# Reading a Nanobody Interface, One Swap at a Time

A phenylalanine sits near the start of a helix in the DUF3558 domain-containing protein from *Tessaracoccus antarcticus*. It is a greasy, flat side chain that a binder can lean on. Further along the helix come an isoleucine, a threonine and another isoleucine, and neighbouring strands add more oily residues.

Target sequence: MLAAFTLASCTMTGNGVLPSPSPPETPISSPVDPPSPSAGEPTDDVFVPEDFDWGEFPPKSFENLKDLADPVFPETVLTYTLESSSPSSSLSIGSYVDPAAVATMQASVYSSPFIYKTIVEGLVGPEYHGRPVCGRPESSPEQVTCVMIGQLGVLSVVTPAPLPIEDVATFTEAIYDLL

The helix residues are F114, I115, T118 and I119, while L91, I93, Y110, T145 and V158 lie on strands. The binder is a nanobody, a single antibody domain that mostly makes contact through three loops: CDR1, CDR2 and CDR3. Residues are counted straight along each chain, not by an antibody scheme.

Starting nanobody: EVQLLESGGGLVQAGDSLRLSCAASGRTFSVVIMGWFRQAPGKEREFVAAIIWLVGISYYADSVKGRFTISRDNAKNTVYLQMNSLKPEDTAIYYCAAALEFRTDEFRTGHGADYWGQGTQVTVSS

Backbone model:
Amino acid sequence: MLAAFTLASCTMTGNGVLPSPSPPETPISSPVDPPSPSAGEPTDDVFVPEDFDWGEFPPKSFENLKDLADPVFPETVLTYTLESSSPSSSLSIGSYVDPAAVATMQASVYSSPFIYKTIVEGLVGPEYHGRPVCGRPESSPEQVTCVMIGQLGVLSVVTPAPLPIEDVATFTEAIYDLL
Amino acid sequence: EVQLLESGGGLVQAGDSLRLSCAASGRTFSVVIMGWFRQAPGKEREFVAAIIWLVGISYYADSVKGRFTISRDNAKNTVYLQMNSLKPEDTAIYYCAAALEFRTDEFRTGHGADYWGQGTQVTVSS
């Protein structure tokens, strides 16, 4: 059932379509990447420039990071059990439930370490809770978000319902160490 | 395979408010970022606001910060742009955009957006 063509634009030369937005030209013309990311392939470093401005809440440590490249979500994290997972090359999602506490944790692994800064800068009240930085999105202040960086990605844990920040941070560290 | 449909544009007077909506359909669970861009006559398309879908983190262009608010409704797969204190300079076609991955901060430039809506016109008269 294709109702794509609302009443024709009476324009005869332009095929009479509604003024469709010009699709943005995607002129990713040349992926010129002169910055050689690393010279020594160090195993413990994040793939970002050493002088990258992480802002007010840089990752707590850059030592012994998980790479987070192809995460496999464990079946159990603390008292939580994996309910579903959605693997992807750019964003993998694991949903965890604790039926005894009627609680849910959503773990997301992004394939870029740079999203760490974007997430942290958007949190209200960001604080270190162990290794994670945790806070609350302004648009969803009842939610808690915790984030930890890896070599090639970022783990984020979000609660859809109110939970104590310390519980979310504890879960975040636990799942991070199992990934 | 993600479709974006904007609505809510129109003609308003300076100082008024307007709320845009962008409904997403298709494989929306793969979306990492959604946001808004705008293009005024004779100008290049510019970033307005974005939200990282699963965490609800939002960020804004300096020109709209404090006046515009982006939000989401996960149940409806919809992103909203609440525009307050509108000025004639806000006149533009507003486009919804979505990205399936975060590759640096390229979303702000538009190069990182994988899907675009058709746009909705906002006109602010003085």

At the outset, V32 in CDR1 rests on the target's L91 and Y110. CDR2 covers the helix and strands through I52, L54, V55, I57 and Y59, and CDR3 brings F102 and T104 to F114. Each step makes one or more swaps in the best design so far, called the baseline. Structures and outcomes alike are computed, and nothing here has been measured at the bench.

## 1. Positions 102, 107 and 110

What happens when CDR3 takes F to Y at position 102, F to R at position 107 and G to E at position 110? The trio is predicted to boost binding, and all three swaps join the baseline. F102 leans on the target's F114, I115 and T118, and its backbone hydrogen-bonds to S112. Y102 keeps the three side-chain contacts and trades the S112 bond for one with T118. R107 only grazes T118, and E110 reaches nothing steady. Tyrosine probably suits this spot because it is aromatic yet can hydrogen-bond, though the three swaps are not separated.

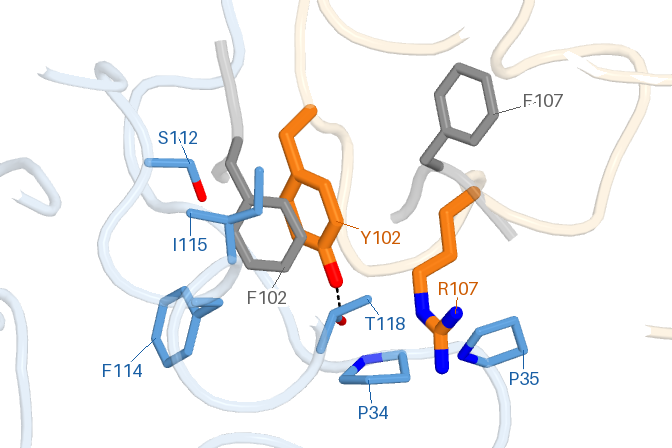
Binder position 102 changed from F to Y and 107 from F to R, old side chains gray and new ones orange, near target residues S112, F114, I115 and T118 in blue. Dashes in these pictures mark polar contacts in a single prediction; only those that persist from model to model count as bonds in the text.

## 2. Positions 55 and 115

Can CDR2 take V to K at position 55 while CDR3 takes Y to L at position 115? The modelled interaction gets much weaker, so the baseline stays put. V55 sits against I119 and V158 of the target, both oily, whereas Y115 has no steady contact to lose. The variant yields no reliable arrangement, so its new contacts can't be read. Placing lysine's charge among greasy neighbours is a likely problem, but the change at 115 could also contribute.

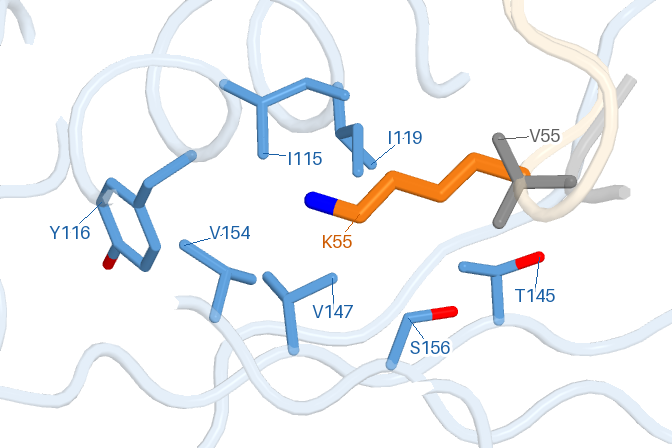
The swap from V to K at position 55, with the variant laid onto the earlier design's pose, near target residues I119, T145 and V158.

## 3. Position 104

What does T to Y at position 104, in CDR3, do on its own? It is predicted to boost binding by a large margin, and the new baseline carries it. T104 touches only the target's F114; Y104 covers F114 and reaches F52 as well. The binding pose shifts a little, and the backbone of L100 gives up its hydrogen bond to S90. A larger aromatic side chain between two target phenylalanines plausibly more than repays that loss. Because this swap is made alone, the predicted gain belongs to it.

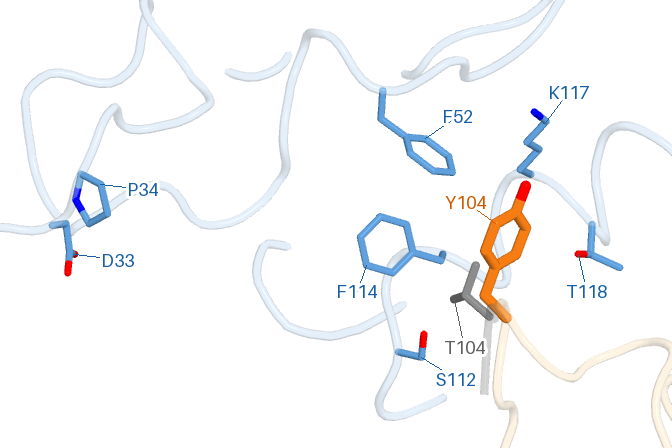
The swap from T to Y at position 104, near target residues F52, F114 and T118.

## 4. Positions 32 and 59

Would V to R at position 32, in CDR1, work alongside Y to D at position 59, in CDR2? Together they are predicted to diminish binding sharply, and neither is kept. V32 rests on the target's L91 and Y110. R32 stays against L91 and hydrogen-bonds to that residue's backbone and to S86, but loses Y110. D59 still touches T118, as Y59 does. The nanobody also settles in a different pose. Two new charges in a largely oily interface may be the trouble, though the pair can't be untangled.

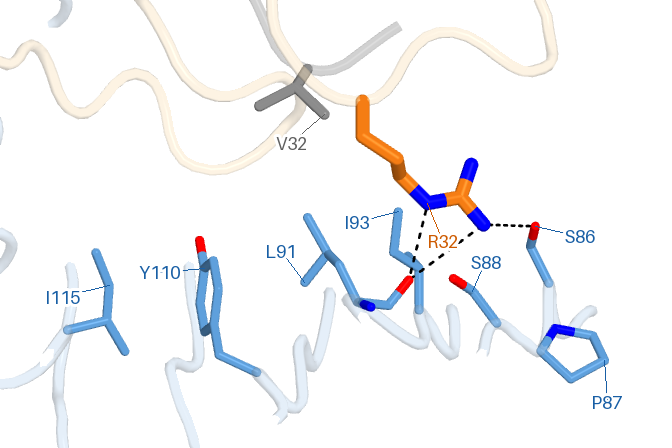
The swap from V to R at position 32, near target residues S86, L91 and Y110.

## 5. Positions 54 and 58

How much depends on the side chains at two CDR2 positions, if L goes to A at position 54 and S to A at position 58? The predicted binding is about level with the baseline, which therefore stands. L54 leans on the target's L91 and I93. A54, much smaller, only brushes Q106, S108, Y110 and V158. Position 58 has no steady contact either way. The pose moves slightly, but the contacts don't show why losing leucine's bulk costs so little.

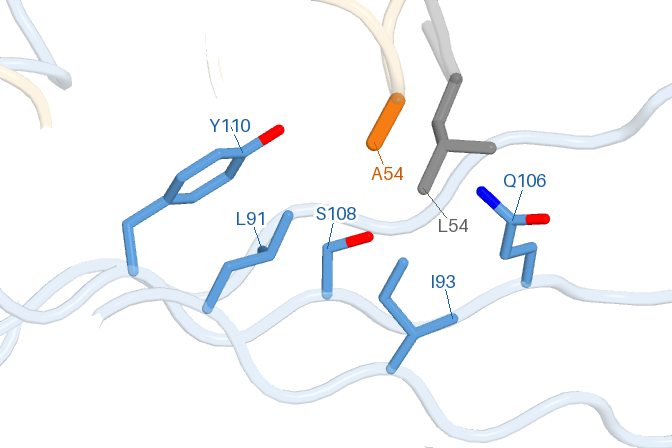
The swap from L to A at position 54, near target residues L91, I93 and Y110.

## 6. Positions 31, 51 and 59

Do greasy replacements fit at V to F at position 31, in CDR1, and at I to L at position 51 and Y to L at position 59, both in CDR2? The modelled interaction holds roughly steady, so these swaps are set aside. F31 grazes L91 much as V31 does, and L51 picks up a faint touch on S139. L59 stays against T118. Elsewhere, Y102 loses its contact with F114 as the pose shifts. Leucine's oily side chain is apparently an adequate stand-in for tyrosine beside T118, though compensation among the three swaps can't be excluded.

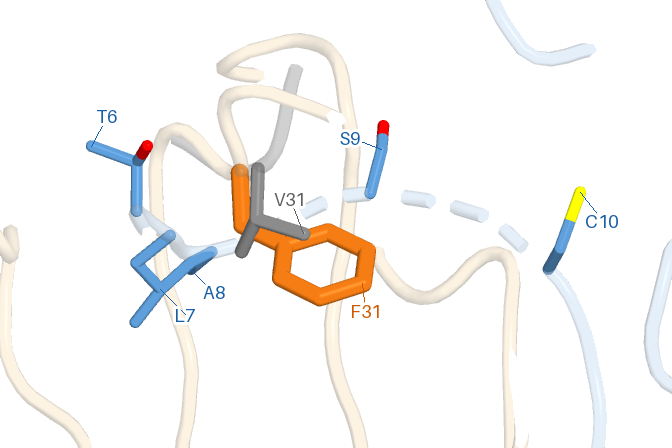
The swap from V to F at position 31, with the old binder laid onto the new pose, near target residues T6, L7 and A8.

## 7. Positions 32 and 107

What if V becomes A at position 32, in CDR1, and R becomes Y at position 107, in CDR3? Binding is predicted to diminish, and the baseline is unchanged. V32 sits firmly on L91 and Y110, while A32 only skims them. At position 107, arginine and tyrosine alike make just a light touch on T118. The pose shifts and L100 regains its backbone hydrogen bond to S90, but that doesn't rescue the result. Alanine's smaller greasy surface is a reasonable suspect, with the swap at 107 not ruled out.

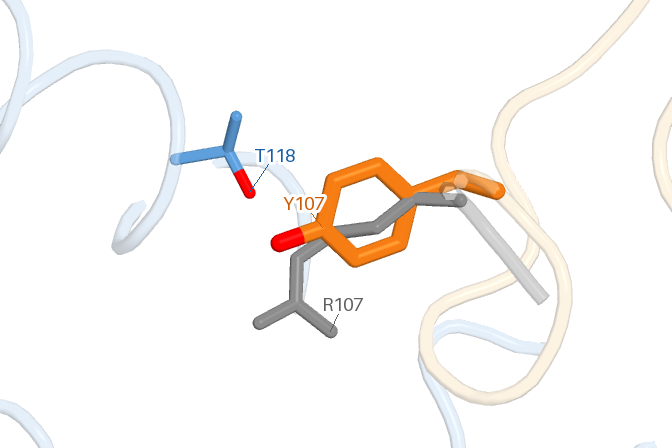
The swap from R to Y at position 107, with the old binder laid onto the new pose, near target residue T118.

## 8. Positions 57 and 58

Can neighbouring CDR2 residues go from I to F at position 57 and from S to D at position 58? The modelled interaction gets much weaker, and both swaps are dropped. I57 nestles against the target's I119, G122, L123 and P137; S58 has no steady partner. No dependable pose emerges for the variant, leaving its contacts unknown. Phenylalanine may be too bulky for the space isoleucine fills, but the added negative charge next door could matter just as much.

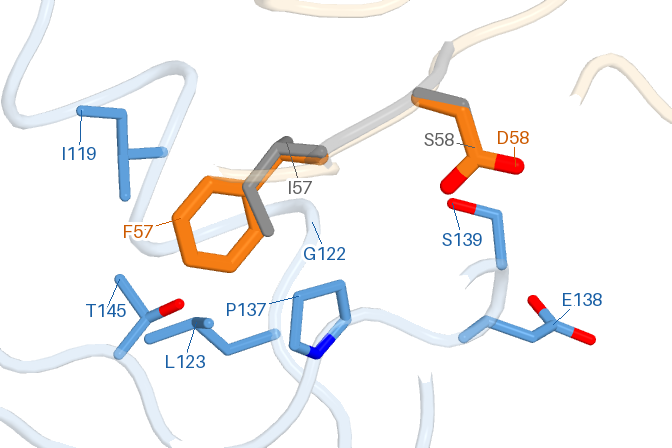
The swaps from I to F at position 57 and S to D at position 58, with the variant laid onto the earlier design's pose, near target residues I119, L123, P137 and E138.

## 9. Positions 57 and 111

What about I to P at position 57, in CDR2, with H to K at position 111, in CDR3? This pair is predicted to boost binding, and both swaps enter the baseline. P57 keeps I119, G122 and L123 but releases P137. K111, like H111, has no steady contact. With a shift in pose, I52 now also rests on I119, and the backbones of V55 and I70 hydrogen-bond to T145 and S139. Proline is compact, oily and rigid, which may suit this stretch, although the pair was never split.

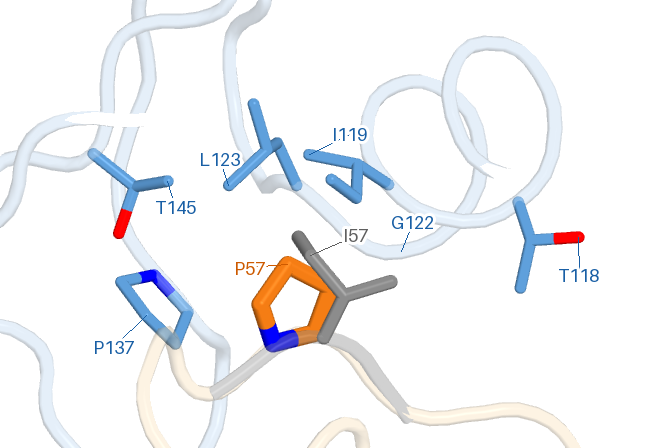
The swap from I to P at position 57, with the old binder laid onto the new pose, near target residues I119, G122, L123 and P137.

## 10. Positions 29, 52 and 59

How does the baseline respond to F to E at position 29, in CDR1, plus I to V at position 52 and Y to D at position 59, in CDR2? Binding is predicted to diminish by a large margin, so all three are left behind. F29's light touches on L91 and I93 vanish with E29. V52 keeps Y110, I115 and I119 but loses T118, and D59 loses T118 too. V32 trades L91 for S90, while I70 and R72 lose hydrogen bonds to S139 and S140. New contacts from W53 and V55 to Y110 don't compensate. The two added negative charges are plausible culprits, but the trio hides their shares.

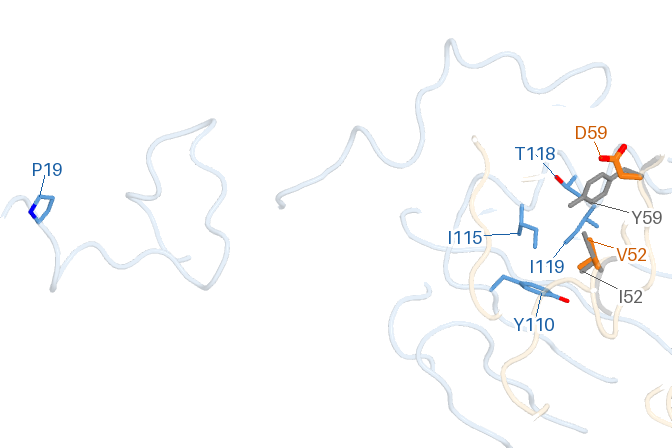
The swaps from I to V at position 52 and Y to D at position 59, near target residues Y110, I115, T118 and I119.

## 11. Position 108

Does R to I at position 108 matter, given that this CDR3 residue has no steady contact with the target? The modelled interaction gets much weaker, and R108 remains in the baseline. The variant gives no trustworthy pose, so there is nothing to compare side by side. As a lone swap, it bears the whole predicted loss, yet the contacts don't explain it. A residue can evidently matter to the prediction without touching the target.

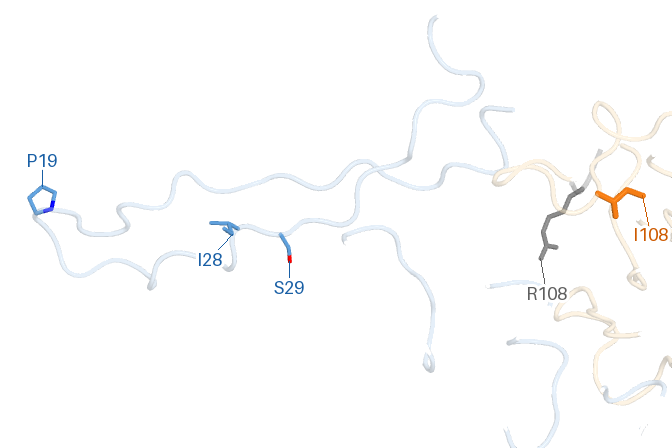
The swap from R to I at position 108, near target residues P19, I28 and S29.

## 12. Position 35

Can G become M at position 35, in CDR1, far larger though it is? Predicted binding barely moves, and the baseline keeps its glycine. Neither G35 nor M35 makes steady contact with the target, and the pose shifts only modestly. With no contact won or lost at this position, a near-neutral result is unsurprising.

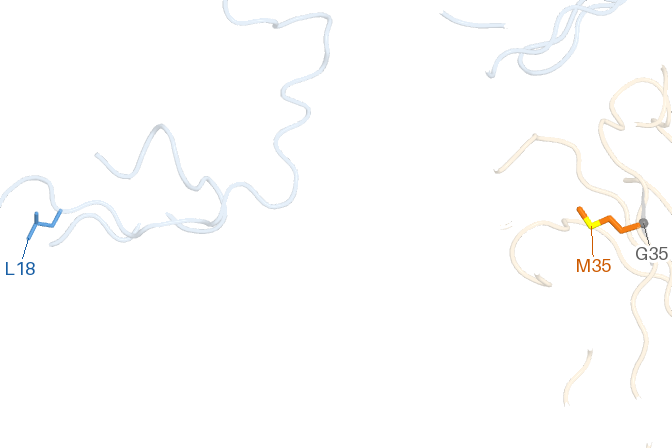
The swap from G to M at position 35, near target residue L18.

## 13. Position 102

What if Y goes to L at position 102, in CDR3? On its own, this swap is predicted to diminish binding severely, and Y102 stays. The tyrosine rests on S112, F114, I115 and T118 and hydrogen-bonds with T118. No confident arrangement is found for L102, so its contacts are unknown. Leucine is greasy, but it has neither an aromatic ring nor a side chain able to hydrogen-bond, which probably explains much of the loss.

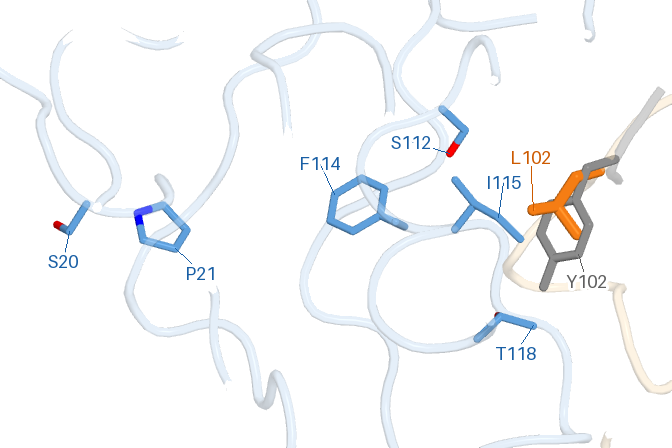
The swap from Y to L at position 102, near target residues S112, F114, I115 and T118.

## 14. Positions 58, 59 and 106

Could S to E at position 58 and Y to Q at position 59, in CDR2, pair with E to R at position 106, in CDR3? The modelled interaction gets far weaker, and the baseline carries on without them. S58 lightly touches the target's G122 and E138. E58 gains hydrogen bonds to S139 but brings its negative charge close to that of E138. Q59 still rests on T118, and position 106 has no steady contact before or after. The pose is different too. Repulsion between the two glutamates is a likely cost, though not an isolated one.

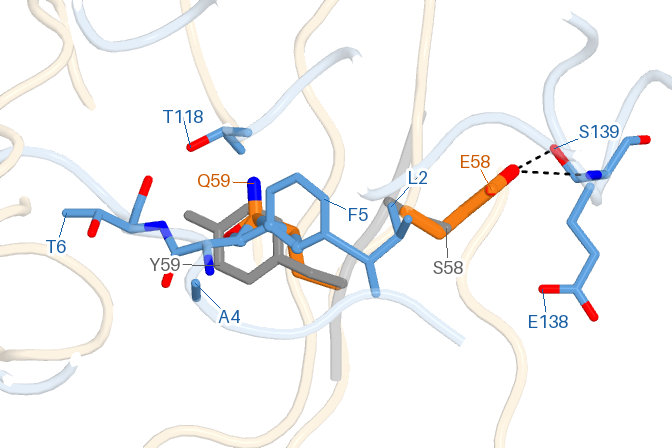
The swaps from S to E at position 58 and Y to Q at position 59, with the old binder laid onto the new pose, near target residues T118, E138 and S139.

## 15. Positions 33, 107 and 114

What follows from I to V at position 33, in CDR1, with R to Y at position 107 and D to F at position 114, in CDR3? Binding is predicted to fall steeply, and none of the three is adopted. Only R107 touches the target beforehand, and just faintly, at T118. The variant has no reliable pose. These contacts don't explain so large a drop, nor show which swap drives it.

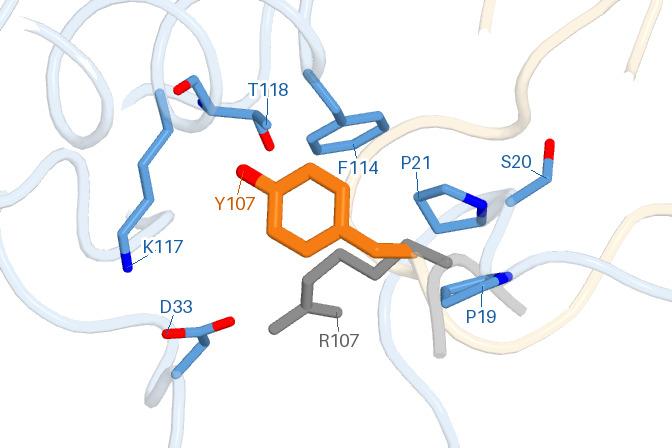
The swap from R to Y at position 107, with the variant laid onto the earlier design's pose, near target residues F114, K117 and T118.

## 16. Positions 56 and 101

Will the loops accept G to T at position 56, in CDR2, and E to L at position 101, in CDR3? The modelled interaction gets much weaker, and the baseline is retained. G56 brushes P137 and E101 brushes S90, both lightly. The variant settles into no dependable pose. Threonine's extra bulk may crowd a place where glycine fits, but the change at 101 is an equally open possibility.

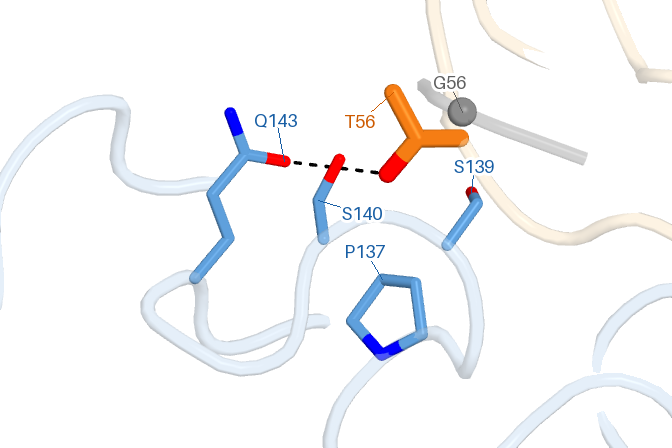
The swap from G to T at position 56, near target residues P137, S139, S140 and Q143.

## The best design

The overall best is the baseline set at step 9, which is predicted to bind far better than the starting nanobody. It carries Y102, R107, E110, Y104, P57 and K111.

Final nanobody: EVQLLESGGGLVQAGDSLRLSCAASGRTFSVVIMGWFRQAPGKEREFVAAIIWLVGPSYYADSVKGRFTISRDNAKNTVYLQMNSLKPEDTAIYYCAAALEYRYDERRTEKGADYWGQGTQVTVSS

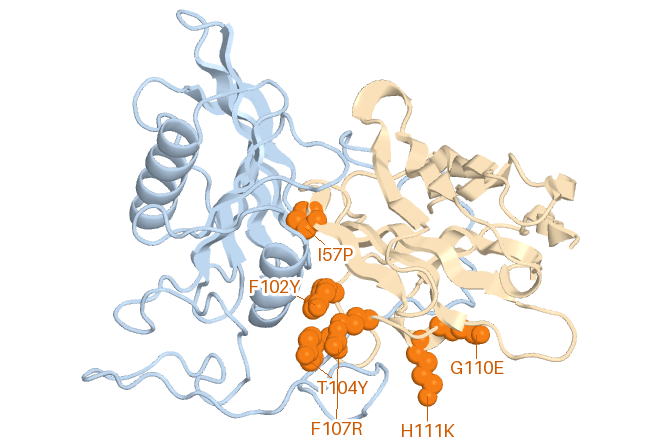
The whole final complex, with the target in pale blue, the binder in pale orange and the side chains that differ from the start as orange spheres.

## What this target wants from a binder

The predictions favor an aromatic anchor in CDR3. Position 102 needs tyrosine, which covers F114, I115 and T118 while hydrogen-bonding with T118; phenylalanine serves in the weaker start, and leucine fails alone. Position 104 also wants tyrosine, to span F52 and F114. These two positions have the clearest support, because swaps there were tested singly.

CDR2 should lay compact, oily side chains along the helix and strands. I52 and V55 fit that role, and proline at 57 appears in a better design while phenylalanine appears in a much worse one. Position 54 seems forgiving. Position 59 appears to accept tyrosine or leucine, but aspartate and glutamine occur only in losing combinations. In CDR1, valine at 32 suits L91 and Y110 better than arginine or alanine seem to, again judging from combined swaps.

Avoid placing charge against the oily surface, and especially negative charge at position 58, near E138. Keep G56 unless a lone swap shows it can change. Keep R108 as well: its replacement alone is predicted to be very costly, for reasons the contacts don't reveal.